Designing a minibinder against a Solibacteraceae DsbD N-terminal domain protein

The target is a thiol:disulfide interchange protein DsbD N-terminal domain-containing protein from Solibacteraceae.

Target sequence: MKKIAFAAILTAALMAAPSDPVAWKLQTASAAPVKPGARFNVKLLATVQNGWHLYSMKPMAEGPIATRIWIGDGQPFSLAGGVQAPDPQVVQDPTLGMEVELYEGEAQFTLPVKIAAGTAAGAHALVVSASYQSCNDKICLPPKTVKVEIPVTVAR

Starting binder: NEGGGGEEEKEREEKRKRVMKILEEYAEVYKRVLKKLEEKGDELNEEEKELKKIIEELLEMQDQLAKMAVGKLAYLEIKNKDFVEELKKMLQ

Structure prediction before any mutation:
């Protein structure tokens, strides 16, 4: 009896609730090597598990934590402009009683990247950071920060 | 208005303290559930293993709460309330 009730409660409380419902993938828009001082685009894809939501980059005073995407210090790479986000769904949040902007399924962000003029030729690692929160109808998980990395070849 | 501006700021700070206290109470429930899951050890089924991971992450969030704005804390408190109530039933 307790094991059956325990499992039933767990199932109801944790429906479609993996520990990390968002997977992140980074790729370059171009396969060609980049010259020092150049600009190029990279794509950051978020894949969100069914039943879960990722929130837009629009900051809000209340509600879930907005997605933030950046390139950290200590790299020859930096953002050359604002991250281009896909159009979100706008839905009424029954917890807040107000509209929120969210993604379900897939959300692809475009990052305009520039590389420092003095960067040595050869292979470099581009590291993109994302800070985000995922919720479903029952719970919100803690905000997480992930780093996603790809190689970038710098031309002579 | 000597009372208006100061009164709103005081109310926001008091709300923050009340919400933080509730979230700390949620953390005590998480700790008690985690202890029971750890006592089962290798007998955890897949759903219980996922619950354990979620609970561990929720406990780690407690270290982040001091940095969160009151509106974010209030949302977390309301959103996760029913989940905590279900966990309390598991402890009975």
């Amino acid at each position: 009896m307790k094991k059956i009730a325990f499992a039933a409660i767990l199932t109801a409380a944790l429906m479609a609730a993996p520990s990390d419902p968002v997977a992140w993938k980074l790729q370059t828009a171009s396969a060609a090597p980049v010259k020092p001082g150049a600009r190029f685009n990279v794509k950051l894809l978020a894949t969100v598990q069914n039943g879960w939501h990722l929130y837009s980059m629009k900051p809000m005073a209340e509600g879930p934590i907005a997605t933030r995407i950046w390139i950290g210090d200590g790299q020859p790479f930096s953002l050359a402009g604002g991250v281009q986000a896909p159009d979100p769904q706008v839905v009424q949040d029954p917890t807040l009683g107000m509209e929120v902007e969210l993604y379900e399924g897939e959300a692809q962000f475009t990052l305009p990247v520039k590389i420092a003029a003095g960067t040595a030729a050869g292979a470099h690692a581009l590291v993109v950071s994302a800070s985000y929160q995922s919720c479903n109808d029952k719970i919100c998980l803690p905000p997480k920060t992930v780093k996603v990395e790809i190689p970038v070849t710098v031309a002579r | 208005n000597e009372g208006g501006g100061g009164e709103e700021e005081k109310e926001r700070e008091e709300k923050r303290k009340r919400v933080m206290k509730i979230l700390e109470e949620y953390a005590e429930v998480y700790k008690r559930v985690l202890k029971k899951l750890e006592e089962k050890g290798d007998e955890l089924n897949e759903e219980e293993k996922e619950l354990k991971k979620i609970i561990e992450e929720l406990l780690e969030m407690q270290d982040q709460l001091a940095k969160m704005a009151v509106g974010k804390l209030a949302y977390l408190e309301i959103k996760n309330k029913d989940f905590v109530e279900e966990l309390k039933k598991m402890l009975q």

All structures, and the effects of all substitutions, are inferred from computer predictions rather than measured.

How does the binder respond to E48M/N80L, in its second and third helices? Predicted affinity falls. Glu48 lies against the target's Phe6 and Leu10, whereas Met48 finds no lasting partner. Asn80 touches target Ile139 and hydrogen-bonds to the Cys140 backbone, a bond that a leucine side chain cannot make. The binder also shifts, trading other contacts, so neither substitution can be blamed alone. The starting design remains the parent.

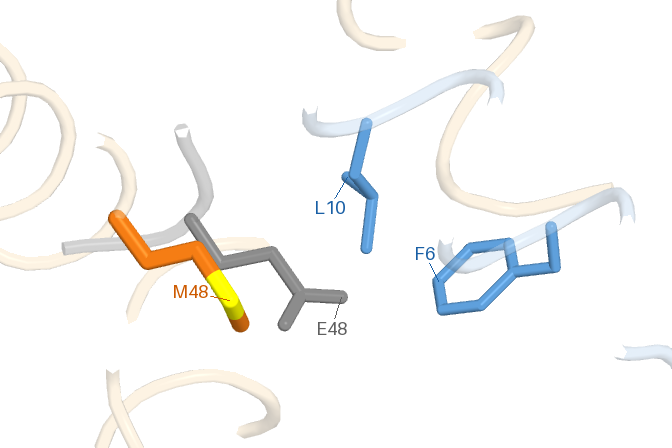
E48M beside target Phe6 and Leu10, with the old side chain gray, the new one orange and target residues blue. In every panel, a dashed line is a polar contact in that particular model; the text counts only contacts that most of the models share.

What does I54Q/N80Y do? It brings a large predicted loss, with no reliable binding pose. The parent's Ile54, in the second helix, rests on target Leu141. Glutamine makes that contact polar, while tyrosine puts a bulky ring where Asn80 meets the target backbone. Either could be costly.

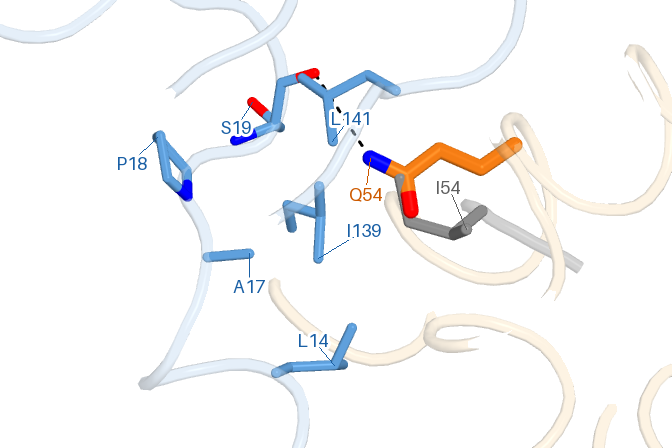
I54Q with target Leu14, Ser19, Ile139 and Leu141.

And I54L/N80R, at the same positions? This pair scores far below the parent, again without a dependable pose. Leucine keeps position 54 hydrophobic, so polarity there cannot explain both rounds. Losing Asn80 is common to every loss so far, which suggests that its short amide matters, though no variant changes it alone.

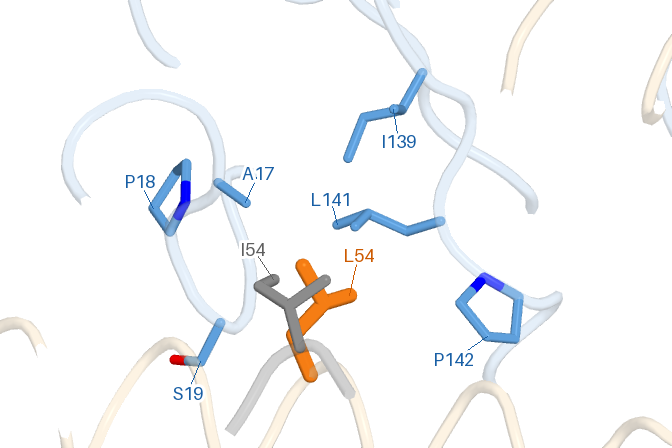
I54L with target Ser19, Ile139, Leu141 and Pro142.

How does E57S/G71M fare? Predicted affinity is far lower, and the binder's placement is uncertain. Glu57, in the second helix, touches target Ser19 and Pro142 and forms a salt bridge with Lys144. Serine offers less surface and no charge. Gly71, in the third helix, grazes the target's Ala61–Gly63 loop, where methionine may not fit.

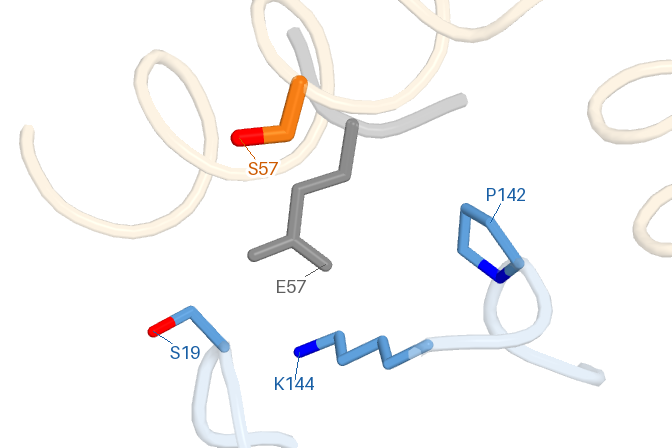
E57S, laid onto the parent's pose, with target Ser19, Pro142 and Lys144.

What happens with E57L/K79S? Predicted affinity rises, and this becomes the parent. Leu57 gives up the salt bridge but keeps target Ser19 and reaches Leu141. In the third helix, Lys79 touches target Ile139 and Cys140 and bonds to the Asn136 backbone, while Ser79 keeps only Cys140. The binder shifts, bringing its Ile54 onto Ile139 and its Leu58 onto Leu141, and loses contacts with target Phe6, Leu10 and Leu14. Better hydrophobic packing on this loop plausibly outweighs the lost polar bonds.

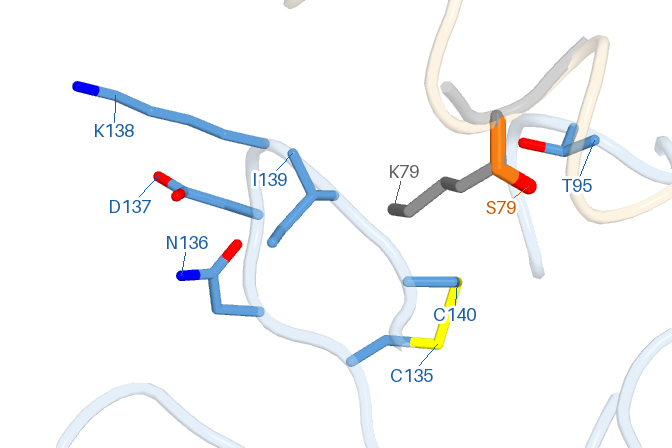
K79S with target Asn136, Ile139 and Cys140.

How does L58K/Y75R compare with this parent? It underperforms badly in silico and yields no trustworthy pose. Lysine puts a charge where Leu58 covers target Leu141. Tyr75, in the third helix, sits among target Gly63, Pro64, Thr95, Leu96 and Cys140 and hydrogen-bonds to Tyr55 and Asp93. Arginine probably cannot reproduce that fit of ring and hydroxyl, though the two effects are not separable.

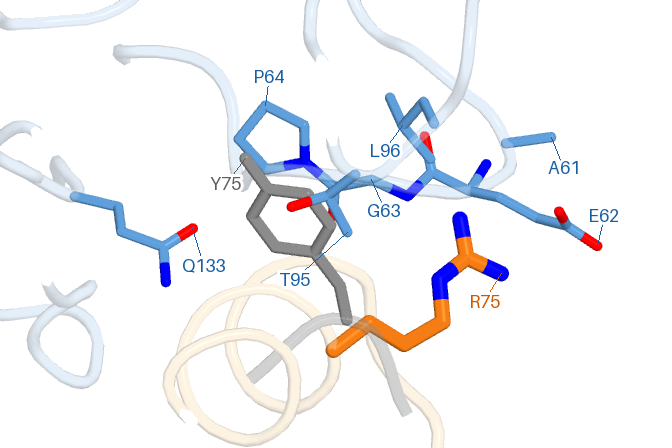
Y75R, laid onto the parent's pose, with target Gly63, Pro64, Thr95 and Leu96.

What does M61R do in the second helix? Predicted affinity falls sharply, and no convincing pose emerges. Met61 lies against target Pro142 and Lys144. In this parent, a positive charge near Lys144 may go uncompensated, but without a pose that remains a guess.

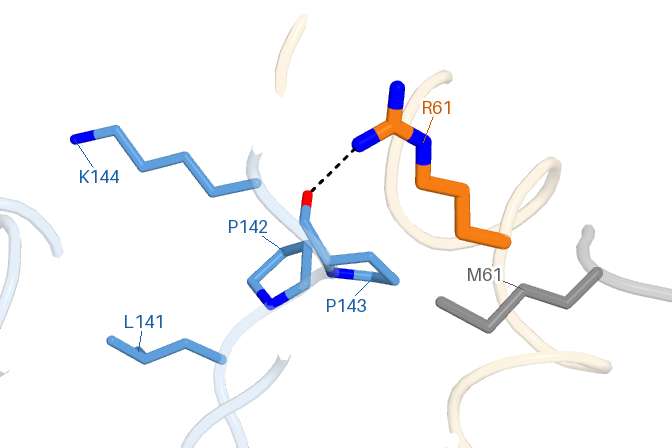
M61R with target Leu141, Pro142, Pro143 and Lys144.

What about K53R, also in the second helix? The result is a predicted gain, and it is carried forward. Lys53 only brushes target Pro18. Arg53 settles against that proline and hydrogen-bonds to Gln49 and the Ser19 backbone. The charge is unchanged, so the benefit likely comes from arginine's broad guanidinium group, which can donate several hydrogen bonds.

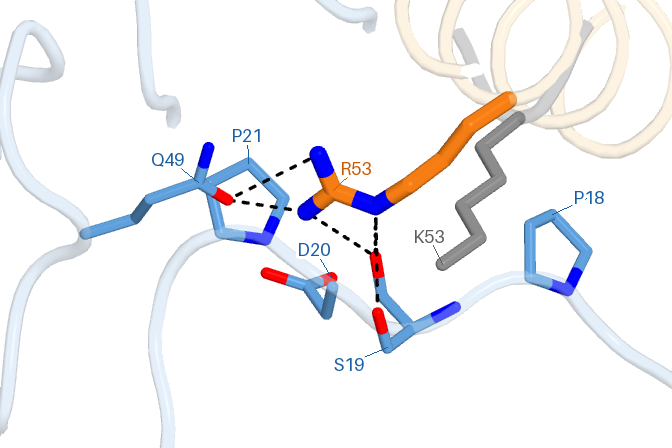
K53R with target Pro18, Ser19 and Gln49.

What follows from R53Q? It scores far below the parent. Gln53 makes only glancing contact with target Ala17 and Pro18, and both hydrogen bonds disappear. Taken with the lysine result, this suggests that the site needs arginine's reach and shape, beyond simple polarity or charge.

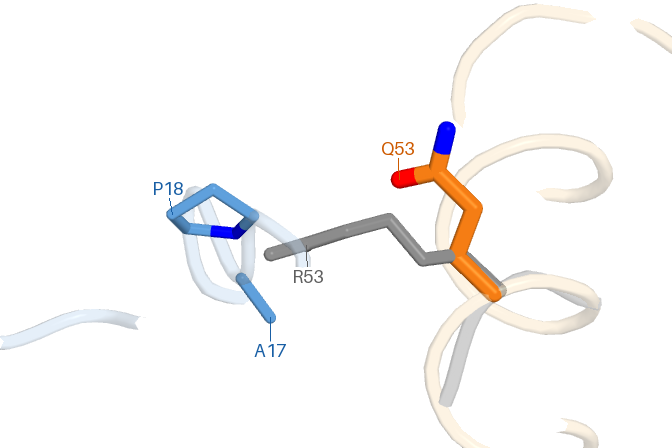
R53Q, with the parent laid onto the new pose, beside target Ala17 and Pro18.

How does M61R behave with Arg53 in place? The predicted loss is large, and the pose is again unresolved. Here Met61 contacts target Leu141 as well as Pro142 and Lys144, and arginine apparently cannot replace that packing in this parent either.

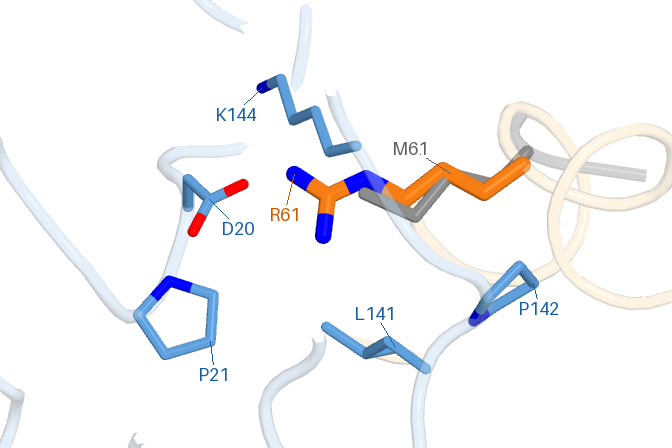
M61R, laid onto the parent's pose, with target Asp20, Leu141, Pro142 and Lys144.

What is the effect of K15R/K72S, in the first and third helices? Predicted affinity is higher, and both substitutions are kept. Lys15 has no persistent target contact, but Arg15 forms a salt bridge with Glu62. Lys72 bonds to the backbone of target Met60, Gly63 and Pro64 and touches Pro64 and Ile65, while Ser72 retains just Ile65. The new bridge may compensate, or a smaller residue may suit this loop.

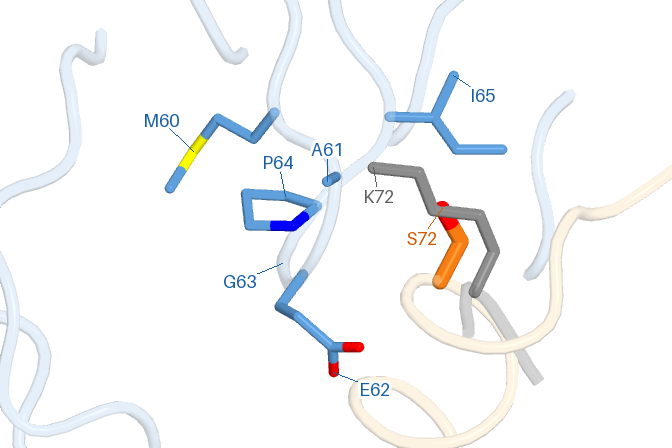
K72S with target Met60, Gly63, Pro64 and Ile65.

Where does I54Y/F83M leave the design? Predicted affinity is far lower. Ile54 sits against target Trp52 and Ile139, whereas Tyr54 leaves Ile139, touches Pro21 and Trp52, and hydrogen-bonds to Gln49 and Trp52. In the third helix, Met83 contacts target Lys138 instead of Phe83's partner, Ile139. The binder's Met61 also loses Leu141, and its Tyr75 stops packing against Asp93. New hydrogen bonds seem a poor exchange for this hydrophobic cover.

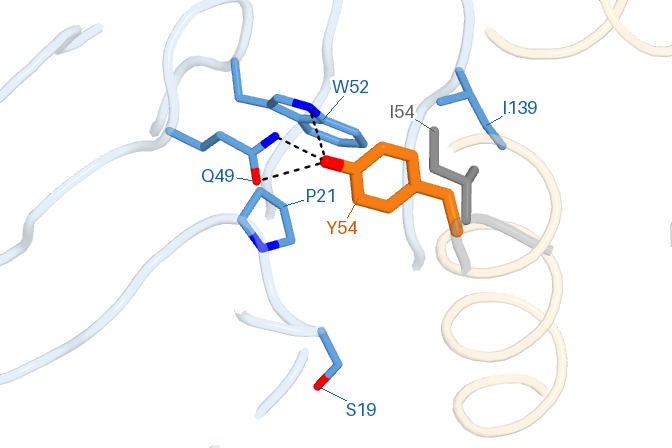
I54Y with target Pro21, Gln49, Trp52 and Ile139.

How does E50D/L65F, in the second helix, compare? It underperforms the parent in silico. Glu50 skims target Gln49 and Asp50 skims Pro18, while the binder's Leu65 and Phe65 both rest on Pro142. These contacts explain little, although binder Met61 again loses Leu141.

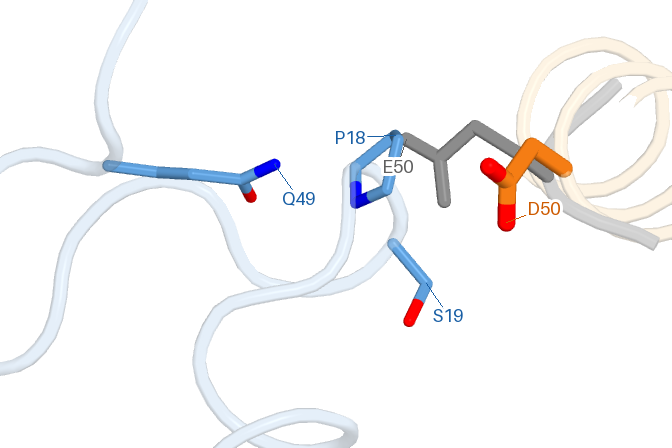
E50D with target Pro18, Ser19 and Gln49.

What does M61R/I78N do to the current parent? It outperforms it in silico and becomes the new parent. Arg61 keeps methionine's contacts with target Leu141 and Pro142, bonds to the Pro142 backbone and forms a salt bridge with Asp20, which may offset lying against the positive Lys144. In the third helix, Asn78 largely gives up Ile78's contact with target Thr95. Binder Leu58 gains Ile139 and Ser72 bonds to the Gly63 backbone, while binder Met68 leaves target Ile65. Because M61R alone brings predicted losses in earlier parents, its fit may depend on I78N, the inherited K15R/K72S, or both.

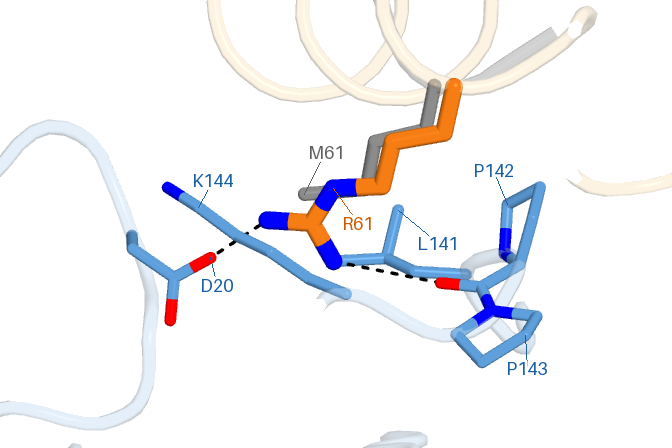
M61R with target Asp20, Leu141, Pro142 and Lys144.

What comes of L58M/L65P? Predicted affinity falls steeply, and the binder adopts a different pose. Leu58 covers target Ile139 and Leu141, but Met58 meets Pro143 instead. The binder's Leu65 touches target Pro142, whereas Pro65 makes no stable contact. Proline lacks a backbone NH and may also distort the second helix.

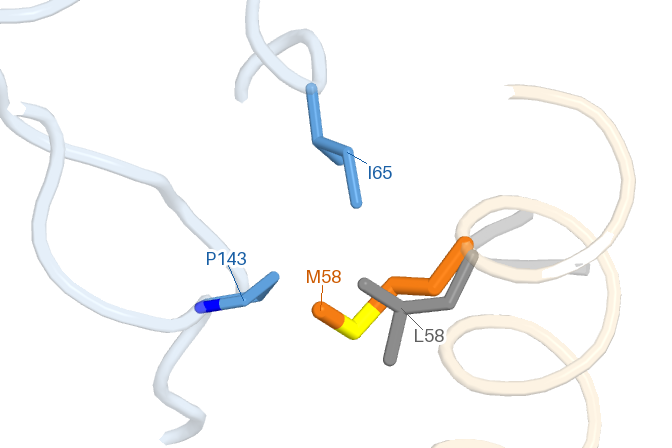
L58M, with the parent laid onto the new pose, beside target Ile65 and Pro143.

The best design overall carries K15R/K53R/E57L/M61R/K72S/I78N/K79S. Its predicted affinity is far higher than the starting binder's, and its interface is modelled with confidence.

Final binder: NEGGGGEEEKEREERRKRVMKILEEYAEVYKRVLKKLEEKGDELNEEEKELKRIIELLLERQDQLAKMAVGSLAYLENSNKDFVEELKKMLQ

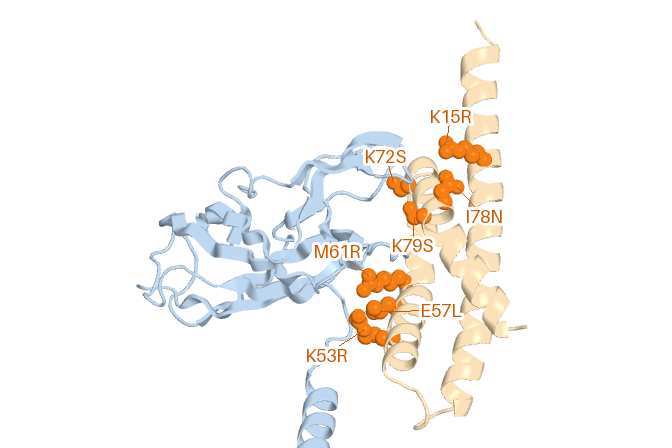
The final complex, with the target pale blue, the binder pale orange and side chains that differ from the start as orange spheres.

The predictions favor hydrophobic cover of the target's Ile139–Pro143 loop, supplied by the binder's Ile54, Leu57, Leu58, Leu65, Met68, Leu76 and Phe83, with small Ser79 beside Cys140. They also favor keeping Asn80 for the Cys140 backbone and Tyr75 for the site around target Pro64, Asp93 and Leu96. Around this core, arginines suit binder position 53, facing Ser19 and Gln49, and position 15, facing Glu62. Arginine at 61, facing Asp20, is favored only alongside Arg15, Ser72 and Asn78.

The predictions argue against glutamine at binder position 53. More tentatively, since the evidence comes from paired substitutions, they disfavor replacing Ile54, Tyr75 or Asn80, placing a charge at 58, enlarging Gly71, putting proline at 65, or trading cover of target Ile139 and Leu141 for extra hydrogen bonds.